The target is a LarC family nickel insertion protein from the Terrabacteria group, possibly a single domain of it.

Target sequence: MGETLYLDCSSGISGDMFVASLLDLGADETVLRKVLSSVPVKGFEVEIKRVKKSGLDACDFLVALDSDHENHDHDMEYLHGRHHEKYSHEEHSHEEHSHEEHHHDGHDHFHGKSGHIHTHAHSEHEHRGLTEVCEIIEASAATEHAKTLAARIFEVLAEAEAKAHGTSPDNVHFHEVGAVDSIADILAAAVCVDDLGIEEIIIPELYEGRGTVRCQHGLLPIPVPAVANIVNKHHIRVHTTDVTGELVTPTGAAIAAALRTGERLPESFYIKRIGLGAGKRDYDTAGIVRAMLIERER

Starting minibinder: SKKEKEREKTEEELKEIFKKIFKLFRELFKNKDDDTKKKIIKEAEELYDKLERLLKKAKKNGNKKGLRLVKVLLRFLKALKKEASN

In silico complex, binder last:
Amino acid sequence: MGETLYLDCSSGISGDMFVASLLDLGADETVLRKVLSSVPVKGFEVEIKRVKKSGLDACDFLVALDSDHENHDHDMEYLHGRHHEKYSHEEHSHEEHSHEEHHHDGHDHFHGKSGHIHTHAHSEHEHRGLTEVCEIIEASAATEHAKTLAARIFEVLAEAEAKAHGTSPDNVHFHEVGAVDSIADILAAAVCVDDLGIEEIIIPELYEGRGTVRCQHGLLPIPVPAVANIVNKHHIRVHTTDVTGELVTPTGAAIAAALRTGERLPESFYIKRIGLGAGKRDYDTAGIVRAMLIERER
Amino acid sequence: SKKEKEREKTEEELKEIFKKIFKLFRELFKNKDDDTKKKIIKEAEELYDKLERLLKKAKKNGNKKGLRLVKVLLRFLKALKKEASN
């Protein structure tokens, strides 16, 4: 009989908050670091530390991207032109009218960085579709179960992003989906769930803010299109807060949609363990995801 | 060009199988009764047969991307069957 996780998302959810909450819950950091170091993609480092958030002692999980990637592909504050990256798959098809070949959406959209330098690196500036990301996951040192969980999360995320942009999962702005930090966050989430032996995940609803958020394509409404697509397709209840700002990220919504087994808490339960994962932005919330291992009976 | 079109066709069919496999995972995740499990195992066996045909096509056409994707999909299909058999 596996563990039951209750995930309290009253302050929103992101990939890093989810991972941090499971690390604080007791997921094995050594196992996680081993898997992440085995990924055949370079350009990131993992930072795990204790922080205070709203006076609470919590875990912070950070995928620190190579500053070479950051400087090359995006402005940290304005990820305008993710689509205009225009990376195409030059080796893919070449037919008589095949002149679209260098469609590259190759901006990594996410980052401010400490200086890890790849002076002559074959840094992989190539864009990655869903299938290429799944190949990367398969090559990792994760367990078969963790690989399956990670692929499920990516499939949800890629489908939602593709729908938002009117394209296929392999053609979406895959620098967002296949970016190094997305791969690391999602694989880390899957590894932690697997390591903790979690077989049931109860998430009653997602708590979202209001307004707009700036992205590379201008201002987007909150929930952002990918999140709206996820909660619509997967029938996830959304609780609207009075907070201005994005509380639910696409990665956070995808984790919930792919891994949630139920939305209803038992009438009564015991709490076995608690873990707190801190978010990086300051909103008028507690700013944490709270993960609890629970027992229904006894 | 002909070979290139065959590669594209094979890759499109593999992406459709990818979607189907993960749809079946979602279905299994939400409903674990015996009838659902039996249905999923049957569908997984049908997808396995389709992957075998696409493997032969990918080998014939020198489709390295297709071969890698078939390997990934076979592993996920094995995982799906294992989960449905529990």
């Amino acid at each position: 009989m596996g563990e039951t996780l209750y995930l309290d998302c009253s302050s929103g959810i992101s990939g890093d908050m989810f991972v941090a909450s499971l690390l604080d819950l007791g997921a094995d950091e050594t196992v996680l670091r081993k898997v992440l170091s085995s990924v055949p993609v370079k350009g990131f480092e993992v930072e795990i530390k204790r922080v205070k958030k709203s006076g609470l002692d919590a875990c912070d999980f950070l995928v620190a991207l190579d500053s070479d990637h950051e400087n090359h592909d995006h402005d940290m504050e304005y990820l305008h032109g993710r689509h205009h990256e225009k990376y195409s798959h030059e080796e893919h098809s070449h037919e008589e009218h095949s002149h679209e070949e260098h469609h590259h959406d190759g901006h990594d959209h996410f980052h401010g960085k400490s200086g890890h330098i790849h002076t002559h690196a074959h840094s992989e500036h190539e864009h990655r579709g869903l299938t290429e990301v799944c190949e990367i996951i398969e090559a990792s040192a994760a367990t078969e179960h963790a690989k399956t969980l990670a692929a499920r999360i990516f499939e949800v995320l890629a489908e939602a992003e593709a729908k938002a942009h009117g394209t296929s999962p392999d053609n979406v702005h895959f620098h967002e989906v296949g970016a190094v930090d997305s791969i690391a966050d999602i694989l880390a989430a899957a590894v932690c769930v697997d390591d903790l032996g979690i077989e049931e995940i109860i998430i009653p609803e997602l708590y979202e803010g209001r307004g707009t958020v700036r992205c590379q394509h201008g201002l987007l409404p909150i929930p952002v299109p990918a999140v709206a697509n996820i909660v619509n397709k997967h029938h996830i209840r959304v609780h609207t807060t009075d907070v201005t700002g994005e509380l639910v990220t696409p990665t956070g919504a995808a984790i919930a949609a792919a891994l949630r087994t139920g939305e209803r808490l038992p009438e009564s339960f015991y709490i076995k363990r608690i873990g707190l994962g801190a978010g990086k932005r300051d909103y008028d919330t507690a700013g944490i995801v709270r993960a609890m291992l629970i027992e229904r009976e006894r | 060009s002909k070979k290139e079109k065959e590669r594209e066709k094979t890759e499109e069919e593999l992406k459709e199988i990818f979607k189907k496999i993960f749809k079946l995972f979602r279905e299994l995740f939400k409903n674990k009764d015996d009838d659902t499990k039996k249905k999923i195992i049957k569908e997984a066996e049908e997808l396995y047969d389709k992957l075998e045909r696409l493997l032969k096509k990918a080998k014939k056409n020198g489709n390295k991307k297709g071969l890698r994707l078939v390997k990934v999909l076979l592993r996920f299909l094995k995982a799906l069957k294992k989960e449905a058999s529990n």

Every structure and outcome here is a computer prediction, with no experiment to confirm it.

What happens when the binder receives Lys15Phe and Arg75Lys? Lys15, in its first helix, forms a salt bridge with target Asp170, while Arg75, in its third, pairs with target Glu138 and Glu144.

Result: The pair is expected to help and becomes the baseline, the design that later rounds build on. The binder shifts, Phe15 settles against target Leu130, Ala158, Glu159 and Pro169, and Lys75 keeps contact with Glu138. Covering that largely nonpolar patch may outweigh the lost salt bridges.

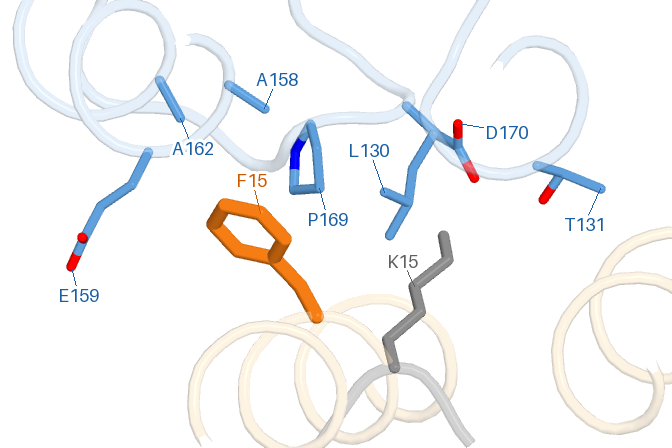
Lys15Phe near target Leu130, Pro169 and Asp170, with the old side chain gray, the new one orange and target residues blue. Throughout, dashed lines are the polar contacts of just the one model drawn; the text follows the consensus of the predictions, so the two can differ.

How do Phe15Tyr and Phe29Val fare? Phe15 covers the patch just described, and Phe29, further along the first helix, touches target Glu199 and Thr261.

Result: These replacements are also expected to help, and both are kept. Tyr15 retains only Pro169, and Val29 only Thr261. Fewer contacts offer no obvious explanation for the gain.

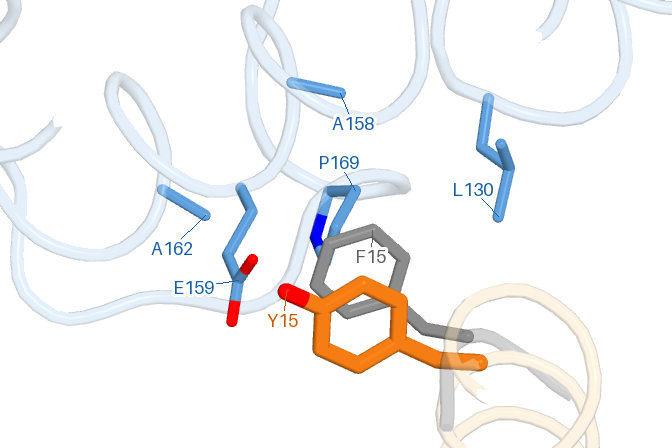
Phe15Tyr beside target Leu130, Glu159 and Pro169.

What about Phe22Tyr with Lys75Pro? Binder Phe22 lies against Ala151, Arg152 and Glu155 on a target helix, and Lys75 touches target Glu138.

Result: This is expected to hurt badly, so the baseline stands. The binder has no reliable predicted placement. Proline can disrupt a helix and the added hydroxyl may fit poorly, but this round cannot separate them.

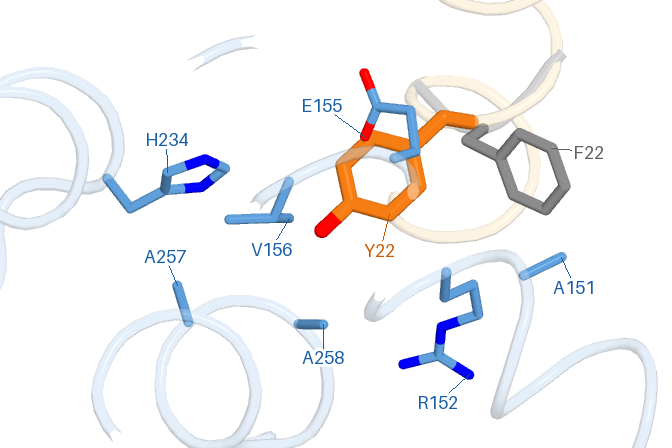
Phe22Tyr, overlaid on the earlier pose, near target Ala151, Arg152 and Glu155.

Next, what comes of Val29Gln and Val72Tyr? Binder Val29 touches target Thr261, while Val72, in the third helix, meets target Cys134 and Glu135.

Result: The combination is expected to hurt and is dropped. Gln29 hydrogen-bonds to target Arg152 and the Arg260 backbone, and Tyr72 adds Glu138. However, binder Phe18 and Phe76 both lose Cys134, suggesting that the bulky tyrosine crowds its neighbors.

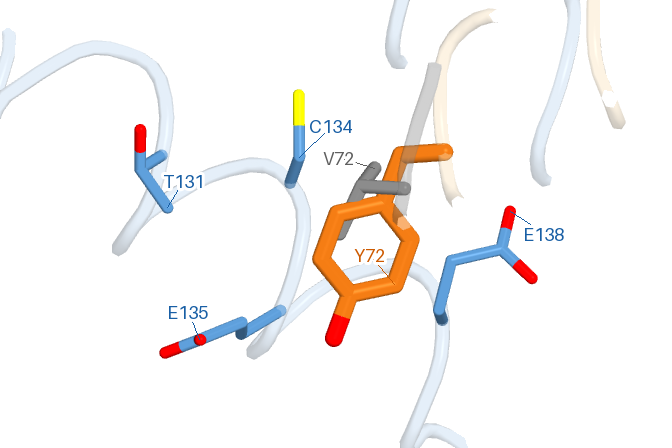
Val72Tyr beside target Cys134, Glu135 and Glu138.

What does Lys65Gly do alone? This lysine of the binder's third helix rests against target Asp170.

Result: It is expected to hurt greatly and is discarded. The model cannot place the binder with confidence. Glycine removes a positive charge near an acidic loop and may also loosen the helix.

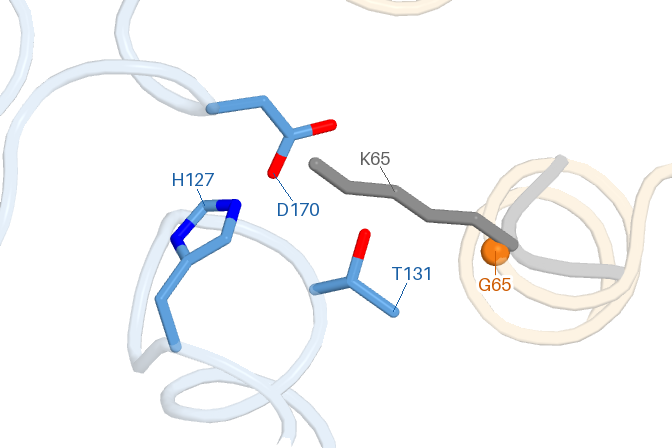
Lys65Gly, overlaid on the earlier pose, near target Thr131 and Asp170.

And Glu83Met? Glu83, near the end of the binder, only grazes target His145.

Result: Methionine is expected to hurt severely, leaving the baseline unchanged. It makes fuller contact with His145, but binder Arg26 loses its salt bridge to target Glu155, and Val72 loses target Cys134. An extra contact at the edge may come at the center's expense.

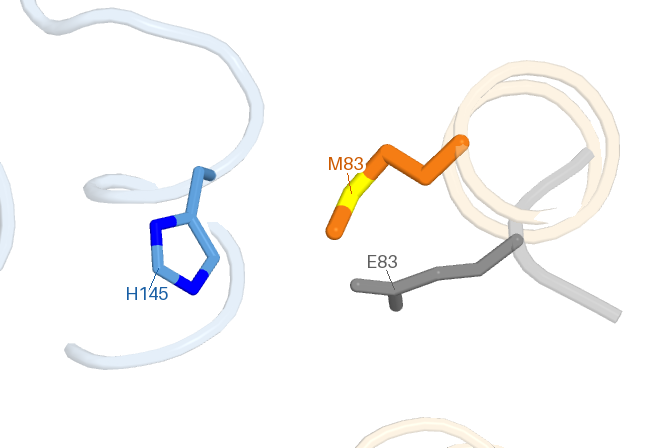
Glu83Met next to target His145.

How does the binder respond to Lys19His and Glu83Leu? Lys19, in the first helix, touches target Glu159, and Glu83 still brushes target His145.

Result: Together they are expected to hurt badly, and neither is kept. His19 hydrogen-bonds to target Arg152 and Glu155, while Leu83 finds no lasting partner. The binder shifts, and its Phe22 and Arg26 both lose Glu155, which probably costs more than the new bonds return.

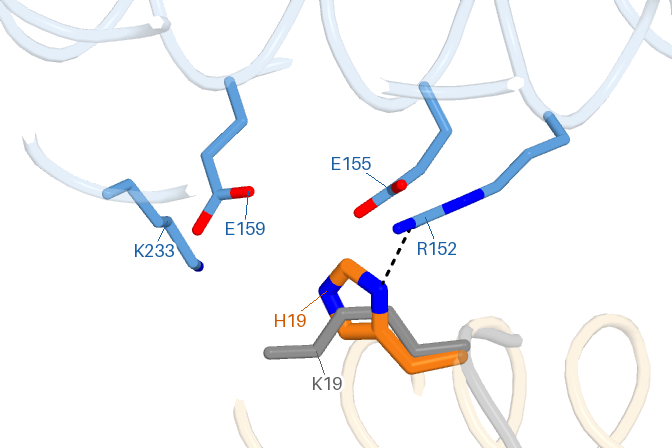
Lys19His near target Arg152, Glu155 and Glu159, with the old binder overlaid on the new pose.

What follows from Phe18Met with Lys30Arg? In the binder's first helix, Phe18 spans target Leu130, Cys134 and Glu155, whereas Lys30 has no consistent contact.

Result: The pair is expected to hurt and is set aside. Met18 reaches only Leu130, and Arg30 touches target Thr261 close to the positively charged Arg260. The Arg26 bridge to target Glu155 disappears again. A flexible methionine plausibly fills this space less well than a ring.

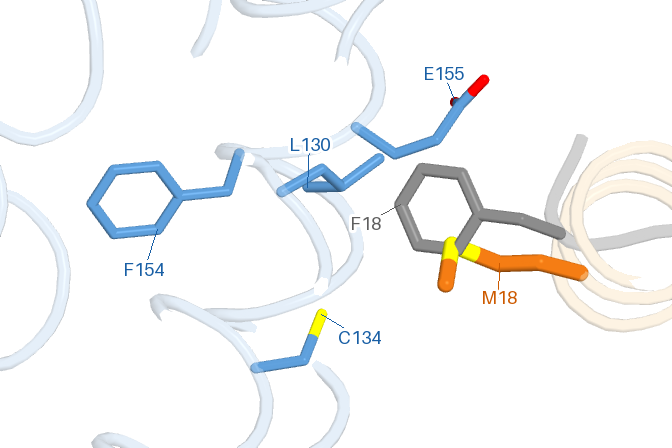
Phe18Met among target Leu130, Cys134 and Glu155.

What is the effect of Arg68Gly and Lys75Gly? In the binder's third helix, Arg68 touches target Thr131 and forms salt bridges with Glu132 and Glu135, while Lys75 meets target Glu138.

Result: They are expected to hurt heavily, so the baseline holds. The binder adopts a different pose, with the glycines just skimming target Gly166 and His127. Removing two positive side chains from this acidic face probably leaves little to position the helix.

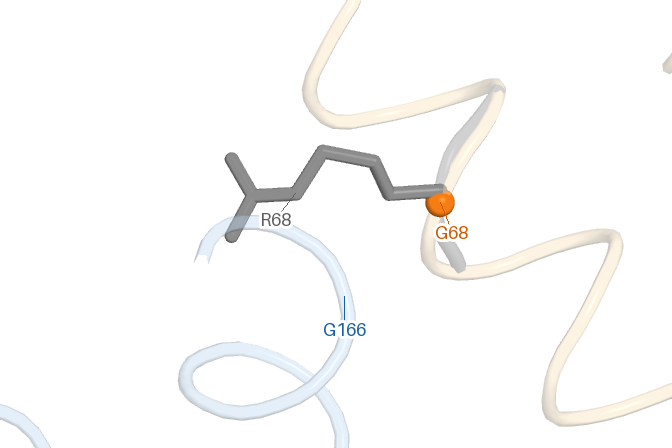
Arg68Gly near target Gly166, with the old binder overlaid on the new pose.

How does Phe22Tyr fare alongside Val29Leu? Binder Phe22 contacts target Ala151, Arg152 and Glu155, and Val29 contacts target Thr261.

Result: This pairing is expected to hurt badly and is dropped. The binder shifts, Tyr22 keeps only Arg152, and Leu29 trades Thr261 for glancing contacts. Arg26 also loses target Glu155. Either larger side chain could be displacing the first helix.

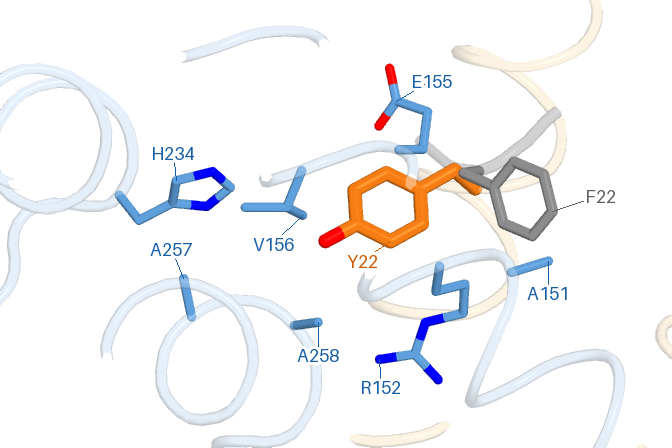
Phe22Tyr beside target Ala151, Arg152 and Glu155.

What about Tyr15Trp and Phe25Leu? Both sit in the binder's first helix, with Tyr15 against target Pro169 and Phe25 against target Thr148.

Result: The replacements are expected to hurt considerably and are not carried forward. Trp15 leaves Pro169 for target Leu130 and Glu155, while Leu25 still touches Thr148. These contacts do not account for so large a loss.

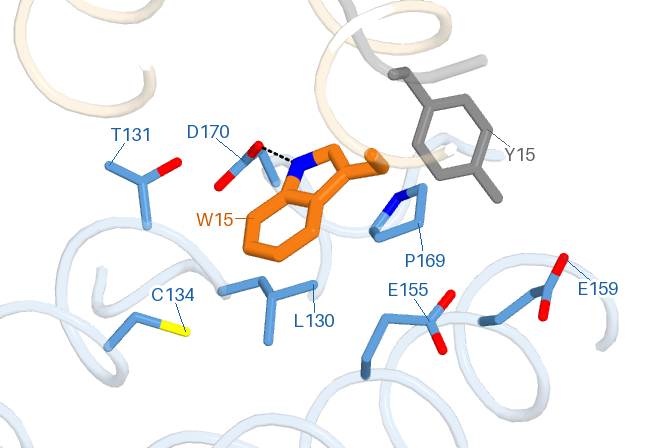
Tyr15Trp near target Leu130, Glu155 and Pro169.

What happens when Lys30Arg accompanies Phe76Tyr? Binder Lys30 lacks a regular partner, and Phe76, in the third helix, touches target Cys134, Glu138 and Ala151.

Result: This pair is expected to help and joins the baseline. Arg30 again reaches target Thr261 near Arg260, Tyr76 keeps Cys134 and Ala151, and binder Lys75 gains a salt bridge with target Glu144. The added contacts may explain the gain, though neither replacement can claim it alone.

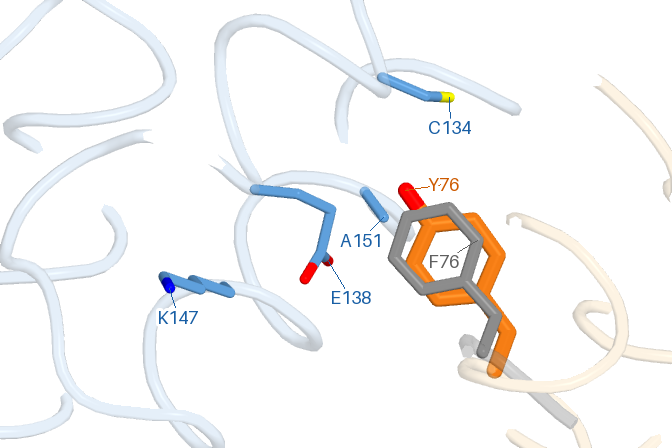
Phe76Tyr among target Cys134, Glu138, Lys147 and Ala151.

What does Phe22Tyr do by itself? The binder's ring still lies against target Ala151, Arg152 and Glu155.

Result: Alone, it is expected to hurt severely and is discarded. No dependable placement emerges. The only difference is a hydroxyl, so this site probably lacks either room or a hydrogen-bond partner for it, which would also fit both earlier losses with Tyr22.

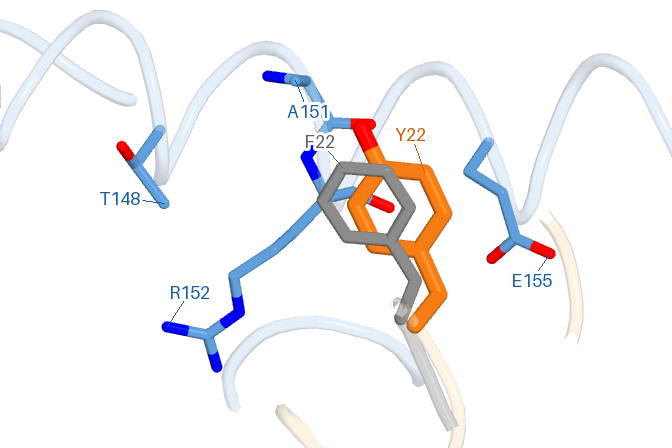
Phe22Tyr, overlaid on the earlier pose, near target Thr148, Ala151, Arg152 and Glu155.

How do Phe25Tyr and Arg68Gly work together? Binder Phe25 touches target Thr148 and Arg152, while Arg68 meets target Thr131, Glu132 and Glu135.

Result: They are expected to hurt, and the baseline stays. Tyr25 preserves both contacts, but Gly68 only brushes Thr131 and Glu135. Losing arginine's two salt bridges is the likelier cause, although the hydroxyl could contribute.

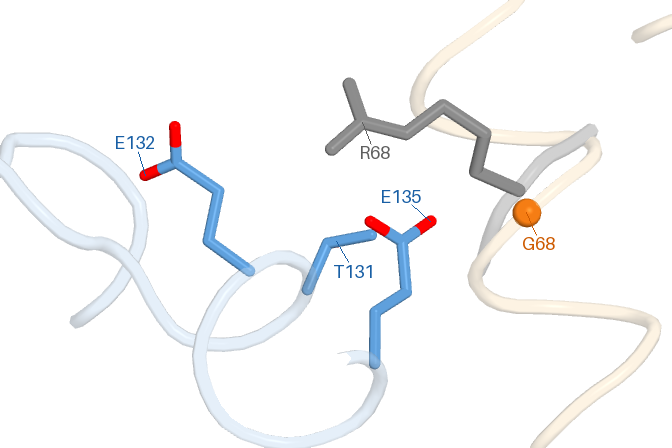
Arg68Gly beside target Thr131, Glu132 and Glu135.

What comes of Glu11Met? Glu11, early in the binder's first helix, sits close to target Asp170, which is also negative.

Result: This replacement is expected to help and is kept. Met11 makes only faint contact with target Thr131 and Asp170, so relief of charge repulsion is the likely benefit. Binder Lys65 also gains a salt bridge with target Glu132, and Leu69 reaches target Leu130.

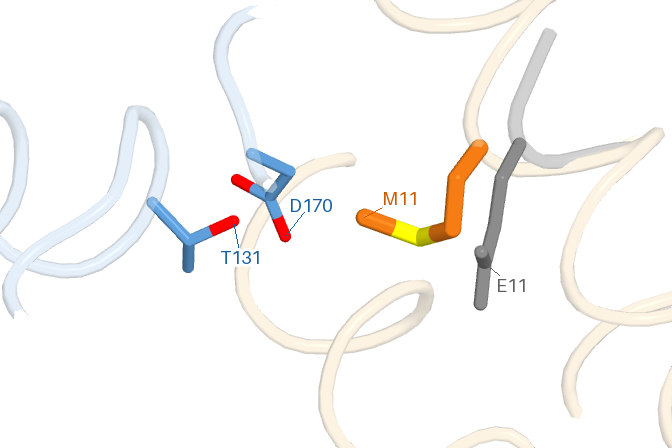
Glu11Met near target Thr131 and Asp170.

What about Arg26Gln with Val72Leu? Binder Arg26 pairs with target Glu155 and touches His234, while Val72 rests against target Cys134.

Result: The pair is expected to hurt and is dropped. Gln26 exchanges the salt bridge for hydrogen bonds to the backbone of target Ala257 and Arg260. Leu72 adds target Thr131 and Glu135, but binder Lys65 and Arg68 lose Thr131, and Leu69 loses Leu130. The missing charge, crowding, or both may be responsible.

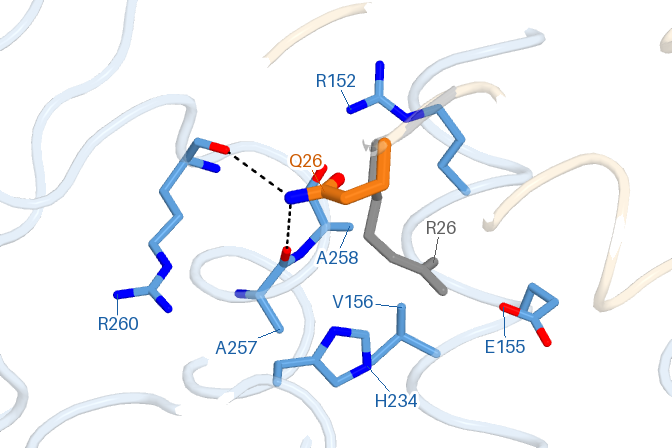
Arg26Gln near target Glu155, His234, Ala257 and Arg260.

The best design carries Glu11Met, Lys15Tyr, Phe29Val, Lys30Arg, Arg75Lys and Phe76Tyr. It is predicted to be far better than the start, with a confidently modelled interface.

Final sequence: SKKEKEREKTMEELYEIFKKIFKLFRELVRNKDDDTKKKIIKEAEELYDKLERLLKKAKKNGNKKGLRLVKVLLKYLKALKKEASN

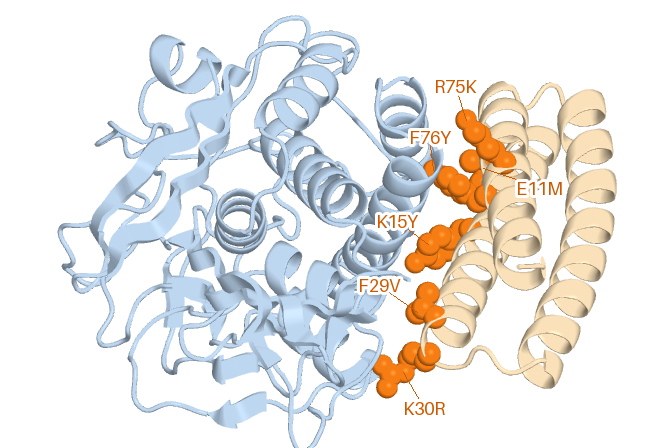
The final complex, with the target pale blue, the binder pale orange and side chains that differ from the start as orange spheres.

For this target, the predictions favor an aromatic core on the binder's first and third helices. Phe18 and Tyr76 share target Cys134, Phe22 and Phe25 cover the stretch from Thr148 to Glu155, and Tyr15 meets Pro169. Position 22 gives the clearest preference, for phenylalanine over tyrosine. Compact valines appear to suit positions 29 and 72, although the alternatives were tested only in pairs.

Around that core, the predictions favor positive side chains facing the target's acids: Lys19 to Glu159, Arg26 to Glu155, Arg30 to Glu263, Lys65 to Glu132 and Asp170, Arg68 to Glu132 and Glu135, and Lys75 to Glu138 and Glu144. They disfavor a negative charge at binder position 11, glycine or proline in place of the third helix's positive residues, and nonpolar replacements at 83. Every variant that loses the bridge between binder Arg26 and target Glu155 is expected to hurt, even when it adds hydrogen bonds elsewhere.